# Designing a minibinder against LptE

A lone tryptophan marks one end of the site on LptE, a bacterial lipoprotein involved in assembling lipopolysaccharide in the outer membrane. From there the site runs along a helix, past acidic residues and a stretch of small and hydrophobic ones, and takes in a loop and a neighboring strand.

Target sequence: MRSFLPGVMAVLLLAACGFQPRGQAQLPPELAVLYIQSQTAIATPPGLVSRKLRTLLASSGVTVVNDPAQATATLVVLRESDGRRTVSADRFDVKREYILAYDVSYEVRLVNGKVLVPAESLIANRALLFDENQVLGFEAAQEALANSMAEDLAWQIIRRLQALKS

Starting minibinder, 75 residues: SKMSFIERFMRDFLKVYRNLKKKGLSEKDKDGILESIKNIAMSPEEKKEFLRELKKEAPELYEEFKRRFGKELFQ

The predicted pose of the binder on its target:
Amino acid sequence: MRSFLPGVMAVLLLAACGFQPRGQAQLPPELAVLYIQSQTAIATPPGLVSRKLRTLLASSGVTVVNDPAQATATLVVLRESDGRRTVSADRFDVKREYILAYDVSYEVRLVNGKVLVPAESLIANRALLFDENQVLGFEAAQEALANSMAEDLAWQIIRRLQALKS
Amino acid sequence: SKMSFIERFMRDFLKVYRNLKKKGLSEKDKDGILESIKNIAMSPEEKKEFLRELKKEAPELYEEFKRRFGKELFQ
């Protein structure tokens, strides 16, 4: 009979995932204080994934710092880029199909020099028809899709970091 | 919060759309934006979720979208 096991499991679950007030991120202790480094942002602003990571981690209760000397670990965005490519070739239709893609590569280094997460690449994509008579609409859809894909990638990274606790 | 891709897209699209509306959208531009959103590739399940989210978050825009594309969406 499972009468006492549910009681013990309930206490453990409340500690781990009950209200989850401050434990929303639930990262390993080594990642308690993060510096987020965008390696492509030396001469340009950080990309969408880098910016989404800062916002999402901070809103999830992770301490994100601006000085790497204050961090316990660095989340390095090695590269990120968006792109589009034409799918269909020779059509008389005014609409052309594009693949919008966003890719990111990242790694995680601890302050002691250990590579906690070796370099890993992720990609998101979505097809979209372009109508050259509707340029404003295409640009609006592309902007929204790029933001949504970048946030999806940022969450994928965060979930992978959460899975490191054991 | 674990928003689906469609929920995130809806939030981001409505942000872009409302910003454009503040700058003054013609009816032609509005129609073009709706056409462009319809032209995003979606699975049948994603289409159902999209329509549900649009109805919830922007009911007036949902009615315009349904009026304009209802026959195509329900085939």
């Amino acid at each position: 009979m499972r009468s006492f096991l549910p009681g013990v499991m309930a206490v453990l679950l409340l500690a781990a995932c009950g209200f989850q007030p401050r434990g929303q991120a639930q990262l390993p202790p080594e990642l308690a204080v993060l510096y987020i480094q965008s390696q492509t942002a030396i001469a340009t602003p950080p990309g969408l994934v880098s910016r989404k990571l800062r916002t999402l981690l901070a809103s999830s209760g992770v301490t994100v710092v601006n000085d790497p000397a204050q961090a316990t670990a660095t989340l390095v965005v090695l590269r990120e880029s968006d792109g589009r490519r034409t799918v269909s070739a020779d059509r008389f239709d005014v609409k052309r199909e594009y693949i919008l893609a966003y890719d990111v590569s990242y790694e995680v280094r601890l302050v002691n020099g250990k590579v906690l997460v070796p370099a890993e690449s992720l990609i998101a994509n979505r097809a979209l028809l372009f109508d050259e008579n509707q340029v404003l609409g295409f640009e609006a859809a592309q902007e929204a899709l790029a933001n949504s894909m970048a946030e999806d990638l940022a969450w994928q990274i965060i979930r992978r970091l959460q899975a490191l606790k054991s | 919060s674990k928003m689906s891709f469609i929920e995130r897209f809806m939030r981001d699209f409505l942000k872009v759309y409302r910003n454009l509306k503040k700058k003054g959208l013609s009816e032609k531009d509005k129609d073009g934006i709706l056409e462009s959103i319809k032209n995003i590739a979606m699975s049948p399940e994603e289409k159902k979720e999209f329509l549900r989210e649009l109805k919830k978050e922007a009911p007036e825009l949902y009615e315009e979208f349904k009026r304009r594309f209802g026959k195509e969406l329900f085939q």

All the complexes described here are computed models, and the outcomes drawn from them are predictions rather than measurements.

In the starting model, the binder's first helix lays Phe5, Arg8, Phe9, Asp12 and Val16 along the target helix. Its second helix crosses target Leu136 and Gly137, and binder residues 39 to 41 follow the target strand from Arg126 to Leu129. Each mutant is made from, and compared with, the best design so far, called the parent sequence.

1. The mutant p.Phe9Trp/p.Ser36Ile is a far poorer predicted binder. In the parent sequence, Phe9 rests against target Ala144 and Leu145, while Ser36, in the second helix, lies over target Gly137 and hydrogen-bonds to the backbone of Phe138. The mutant cannot be placed reliably on LptE. Both new side chains may be too large, and isoleucine has no hydroxyl, but their effects cannot be separated. Neither is kept.

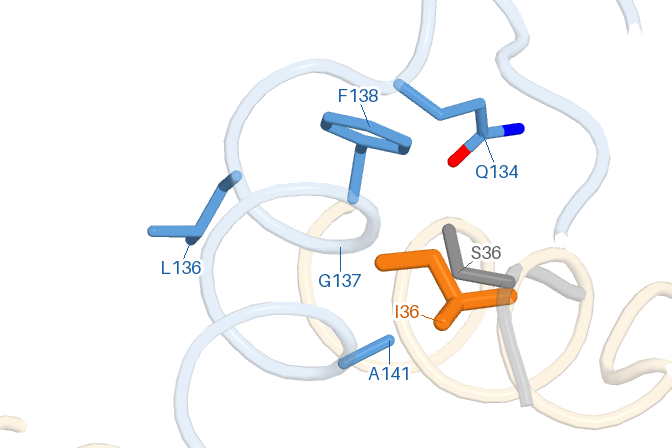
Binder p.Ser36Ile, overlaid on the parent pose, with the old side chain gray, the new one orange, and target residues including Gln134, Gly137 and Phe138 blue. In every panel, a dashed line is a polar contact in that particular model; the text counts only contacts that most of the models share.

2. Near the binder's N terminus, p.Lys2Pro is predicted to be beneficial. The lysine in this loop has no consistent partner, whereas proline settles against the target tryptophan, Trp155. Proline rings stack well on aromatic faces and also restrain the backbone, and either property could account for the gain. This mutant becomes the parent sequence.

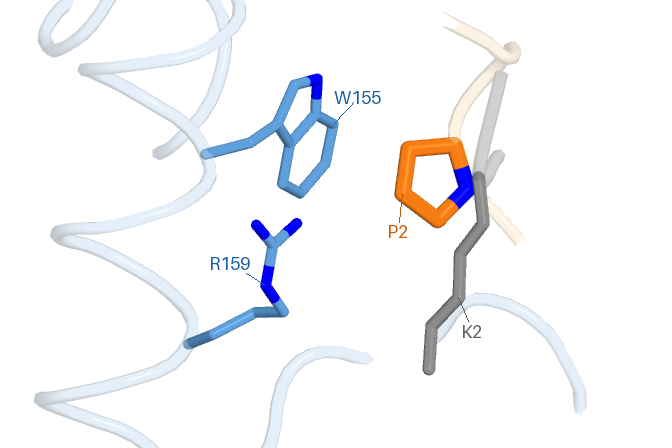
Binder p.Lys2Pro beside target Trp155 and Arg159.

3. In the first helix, p.Arg8Tyr is predicted to be strongly deleterious. Arg8 lies along target Glu151 and Asp152, forming a salt bridge with the latter. Tyrosine touches target Ser148, Glu151 and Trp155, even hydrogen-bonding to the tryptophan, but leaves Asp152. The rigid ring probably fits this spot less well despite its new partners, and the parent sequence stands.

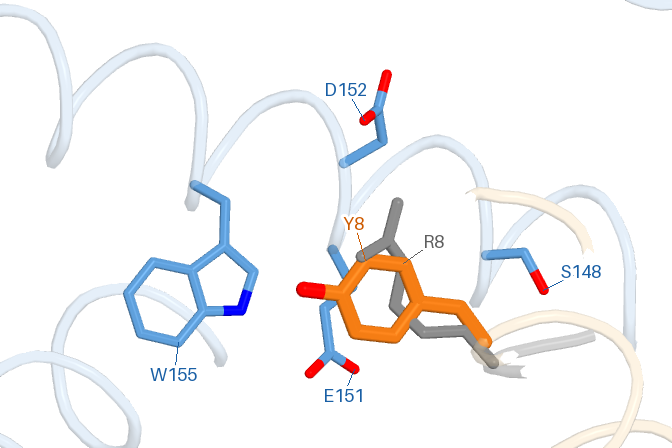
Binder p.Arg8Tyr with target Ser148, Glu151, Asp152 and Trp155.

4. Combining p.Phe5Ala/p.Arg11Gln gives a much poorer predicted binder, which is set aside. Binder Phe5 covers a patch made by target Arg126, Leu145, Ser148 and Met149. Further along the same helix, Arg11 pairs with target Glu151, though close to the like charge of target Lys52. The mutant has no dependable binding mode, plausibly because it gives up both an aromatic ring and a salt bridge. Which matters more is unresolved.

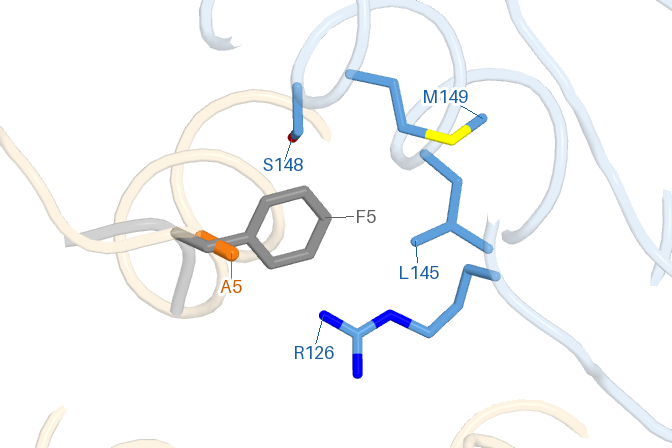
Binder p.Phe5Ala, overlaid on the parent pose, with target Arg126, Leu145, Ser148 and Met149.

5. The second-helix pair p.Gly32Leu/p.Ile33His is predicted to be highly deleterious. Gly32 only grazes target Gln134 and Gly137, and Ile33 sits against that same glycine. A target glycine allows a close approach, so a bulky leucine or a polar histidine ring may be hard to accommodate. The mutant's placement is too uncertain to check this, and both mutations are dropped.

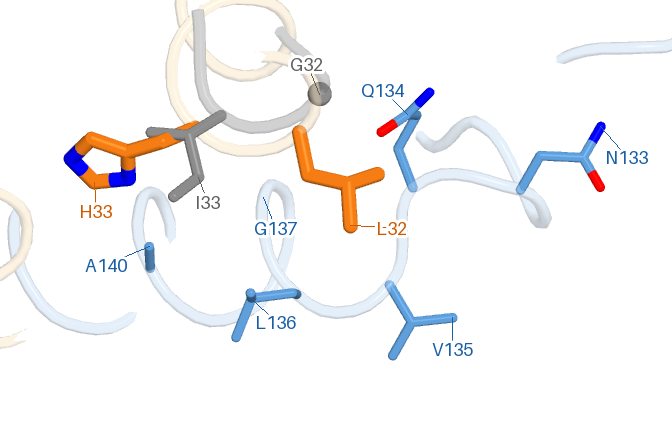
Binder p.Gly32Leu/p.Ile33His, overlaid on the parent pose, near target Gln134, Leu136 and Gly137.

6. With p.Arg8Glu/p.Gly32Ala, the design is a far poorer predicted binder, and the parent sequence stays. No well-defined complex emerges. Glutamate would bring a negative charge to where Arg8 meets target Glu151 and Asp152, making repulsion a reasonable suspect, though the methyl group added at binder position 32 cannot be cleared.

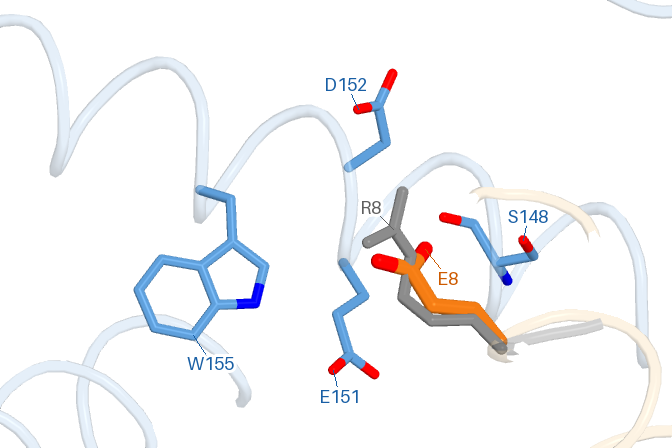
Binder p.Arg8Glu with target Ser148, Glu151, Asp152 and Trp155.

7. The single mutation p.Arg8Asp is predicted to be severely deleterious. Aspartate touches target Ser148 and Glu151, with its charge close to that of Glu151, and no longer contacts Asp152. A turn away, binder Asp12 loses its hydrogen bonds to target Ser148. A short acid here seems both to repel the target and to disturb nearby contacts, and it is not retained.

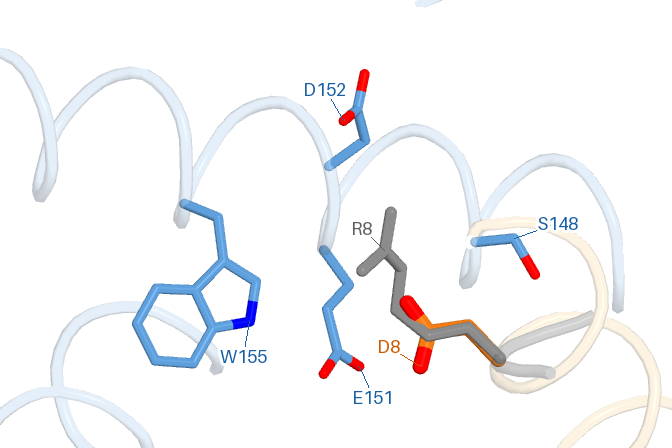
Binder p.Arg8Asp near target Ser148, Glu151 and Asp152.

8. The mutant p.Gly32Ser/p.Glu35Lys is a better predicted binder. Where glycine made only glancing contact, Ser32 hydrogen-bonds to the backbone of target Gly137. Binder position 35, also in the second helix, trades a salt bridge with target Lys95 for packing against target Gln134. A small hydroxyl may suit the narrow gap, but either mutation could be responsible. Both enter the parent sequence.

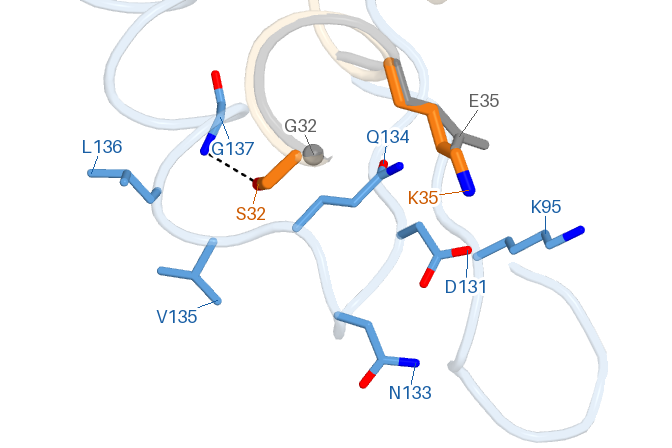
Binder p.Gly32Ser/p.Glu35Lys with target Lys95, Gln134 and Gly137.

9. A large deleterious effect is predicted for p.Arg8Glu/p.Ile40Lys. Ile40, in the loop after the second helix, nestles among target Arg126, Leu128 and Leu145. Lysine would put a positive charge into this largely hydrophobic spot beside an arginine, while binder Glu8 would face the target's acids. Either could explain why the mutant finds no convincing orientation, and neither is carried forward.

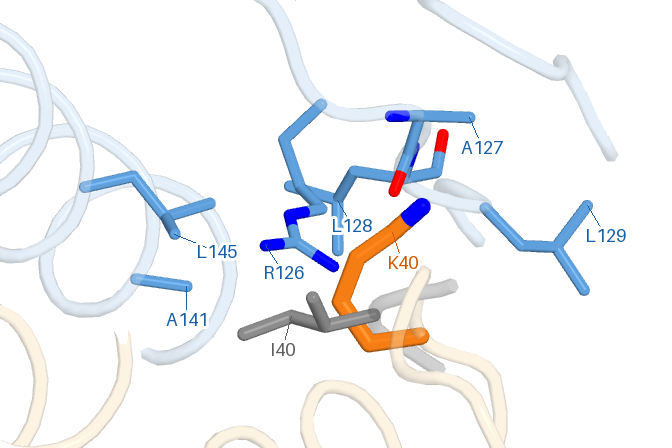
Binder p.Ile40Lys, overlaid on the parent pose, among target Arg126, Leu128 and Leu145.

10. Introducing p.Ser32Arg yields a much poorer predicted binder. Serine's hydrogen bond to target Gly137 gives way to one with the backbone of Asn133, and the arginine lies along target Asn133 and Gln134. Binder Phe5, Arg8 and Ile33 gain contacts, but Asp12 loses its hydrogen bonds to target Ser148, and Ile40 parts from target Arg126. Such scattered changes suggest that the long side chain shifts how the whole binder sits. Ser32 stays.

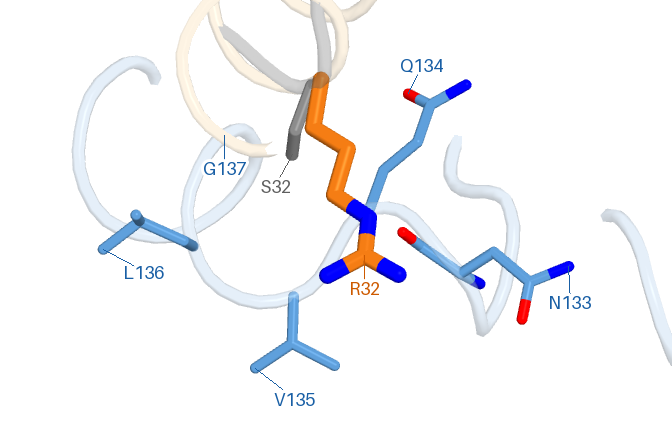
Binder p.Ser32Arg beside target Asn133, Gln134 and Gly137.

11. The pair p.Arg8His/p.Ala41Met is predicted to be strongly deleterious and is discarded. In the binder loop, Met41 preserves alanine's backbone hydrogen bonds with target Arg126 and Ala127, as well as the packing against Ala127. His8 touches target Ser148 and Glu151 but loses Asp152. The contacts point toward position 8, although a cost from methionine cannot be excluded.

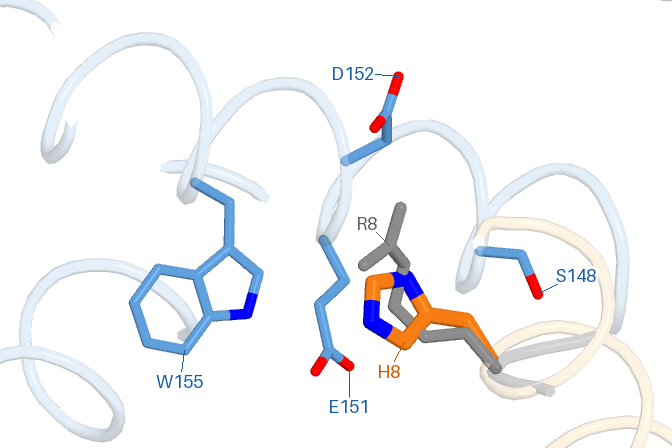
Binder p.Arg8His with target Ser148, Glu151 and Asp152.

12. The mutant p.Arg8Val/p.Asn39Asp comes out as a far poorer predicted binder. Val8 also meets target Ser148 and Glu151 without reaching Asp152. At the end of the second helix, Asp39 still touches target Leu129, but the hydrogen bond between their backbones is gone. Binder Ser36 gains a hydrogen bond to target Gln134, while Asp12 loses those to target Ser148. Both the helix and strand contacts may suffer, and the parent sequence is unchanged.

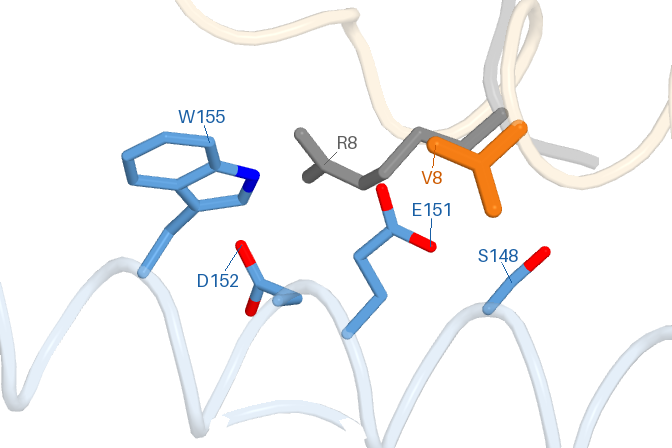
Binder p.Arg8Val near target Ser148, Glu151 and Asp152.

13. On its own, p.Arg8Glu is predicted to be highly deleterious. Glutamate lies against target Glu151, acid beside acid, and the contact with target Asp152 disappears, consistent with charge repulsion. This rejected mutation is enough to produce a large loss, so mutants 6 and 9 say little about p.Gly32Ala or p.Ile40Lys.

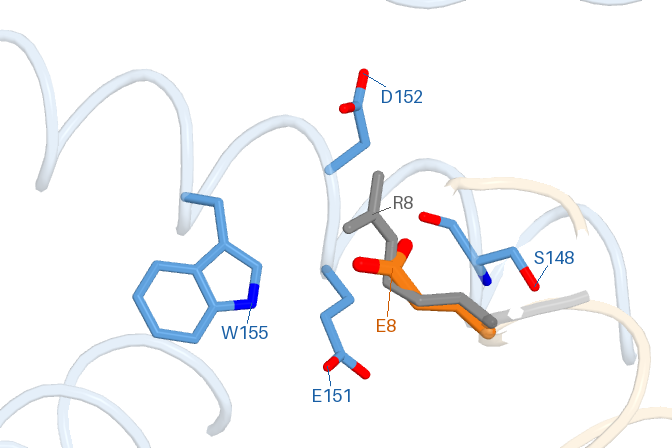
Binder p.Arg8Glu beside target Ser148, Glu151, Asp152 and Trp155.

14. The single mutation p.Arg8Leu is predicted to be beneficial. Leucine gives up the salt bridge but stays against both target Glu151 and Asp152, and its backbone hydrogen-bonds to target Ser148. Binder Val16 also picks up target Ala144. The positive charge is therefore dispensable in the model. Fit probably matters more, since arginine and leucine both reach Asp152, whereas tyrosine, aspartate, histidine, valine and glutamate do not. Leu8 joins the parent sequence.

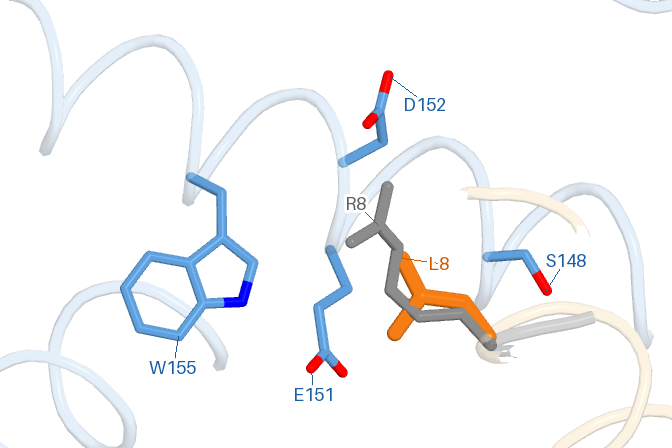
Binder p.Arg8Leu with target Ser148, Glu151, Asp152 and Trp155.

15. With p.Leu8Glu/p.Ser32Glu, the design is a much poorer predicted binder. In the parent sequence, Leu8 covers target Glu151 and Asp152, and Ser32 now hydrogen-bonds to the backbones of target Gln134 and Gly137. The mutant's position on LptE is uncertain. Glu8 presumably meets repulsion again, and Glu32 may be too long for its place, so neither is adopted.

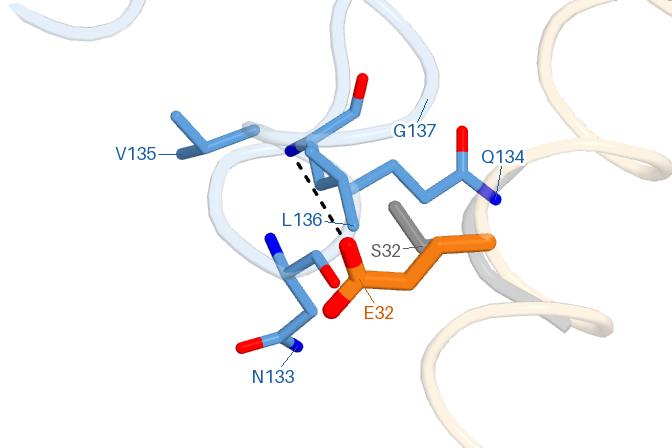
Binder p.Ser32Glu near target Asn133, Gln134 and Gly137.

The best design overall is mutant 14, which carries p.Lys2Pro/p.Arg8Leu/p.Gly32Ser/p.Glu35Lys. It is a far better predicted binder than the starting design, and its interface is modeled with confidence.

Final sequence: SPMSFIELFMRDFLKVYRNLKKKGLSEKDKDSILKSIKNIAMSPEEKKEFLRELKKEAPELYEEFKRRFGKELFQ

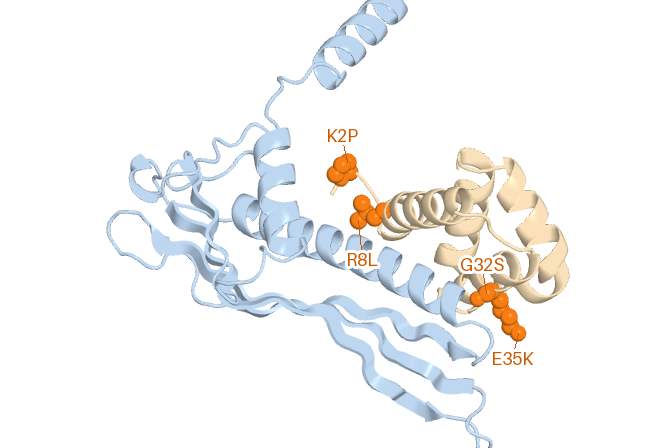
The whole final complex, with LptE pale blue, the binder pale orange, and side chains that differ from the start as orange spheres.

Against this face of LptE, the predictions favor a first helix that follows the target helix closely. They favor proline just ahead of it at binder position 2, against target Trp155, and leucine at position 8, spanning target Glu151 and Asp152, with arginine second best. Binder Phe5 and Phe9 supply aromatic cover around target Leu145, and Asp12 hydrogen-bonds to target Ser148. These three roles rest mainly on modeled contacts, since none of the residues is mutated alone.

In the second helix, the predictions favor small hydroxyl side chains at positions 32 and 36, near the target backbone from Gln134 to Phe138, with Lys35 supported only in company with Ser32. The best model also keeps a hydrophobic Ile40 and the backbone pairing of binder Asn39 and Ala41 with the target strand. The clearest things to avoid are an acid or tyrosine at position 8 and arginine at position 32. More tentatively, the paired mutations argue against histidine or valine at position 8, removing the Phe5 ring, or adding bulk over target Gly137.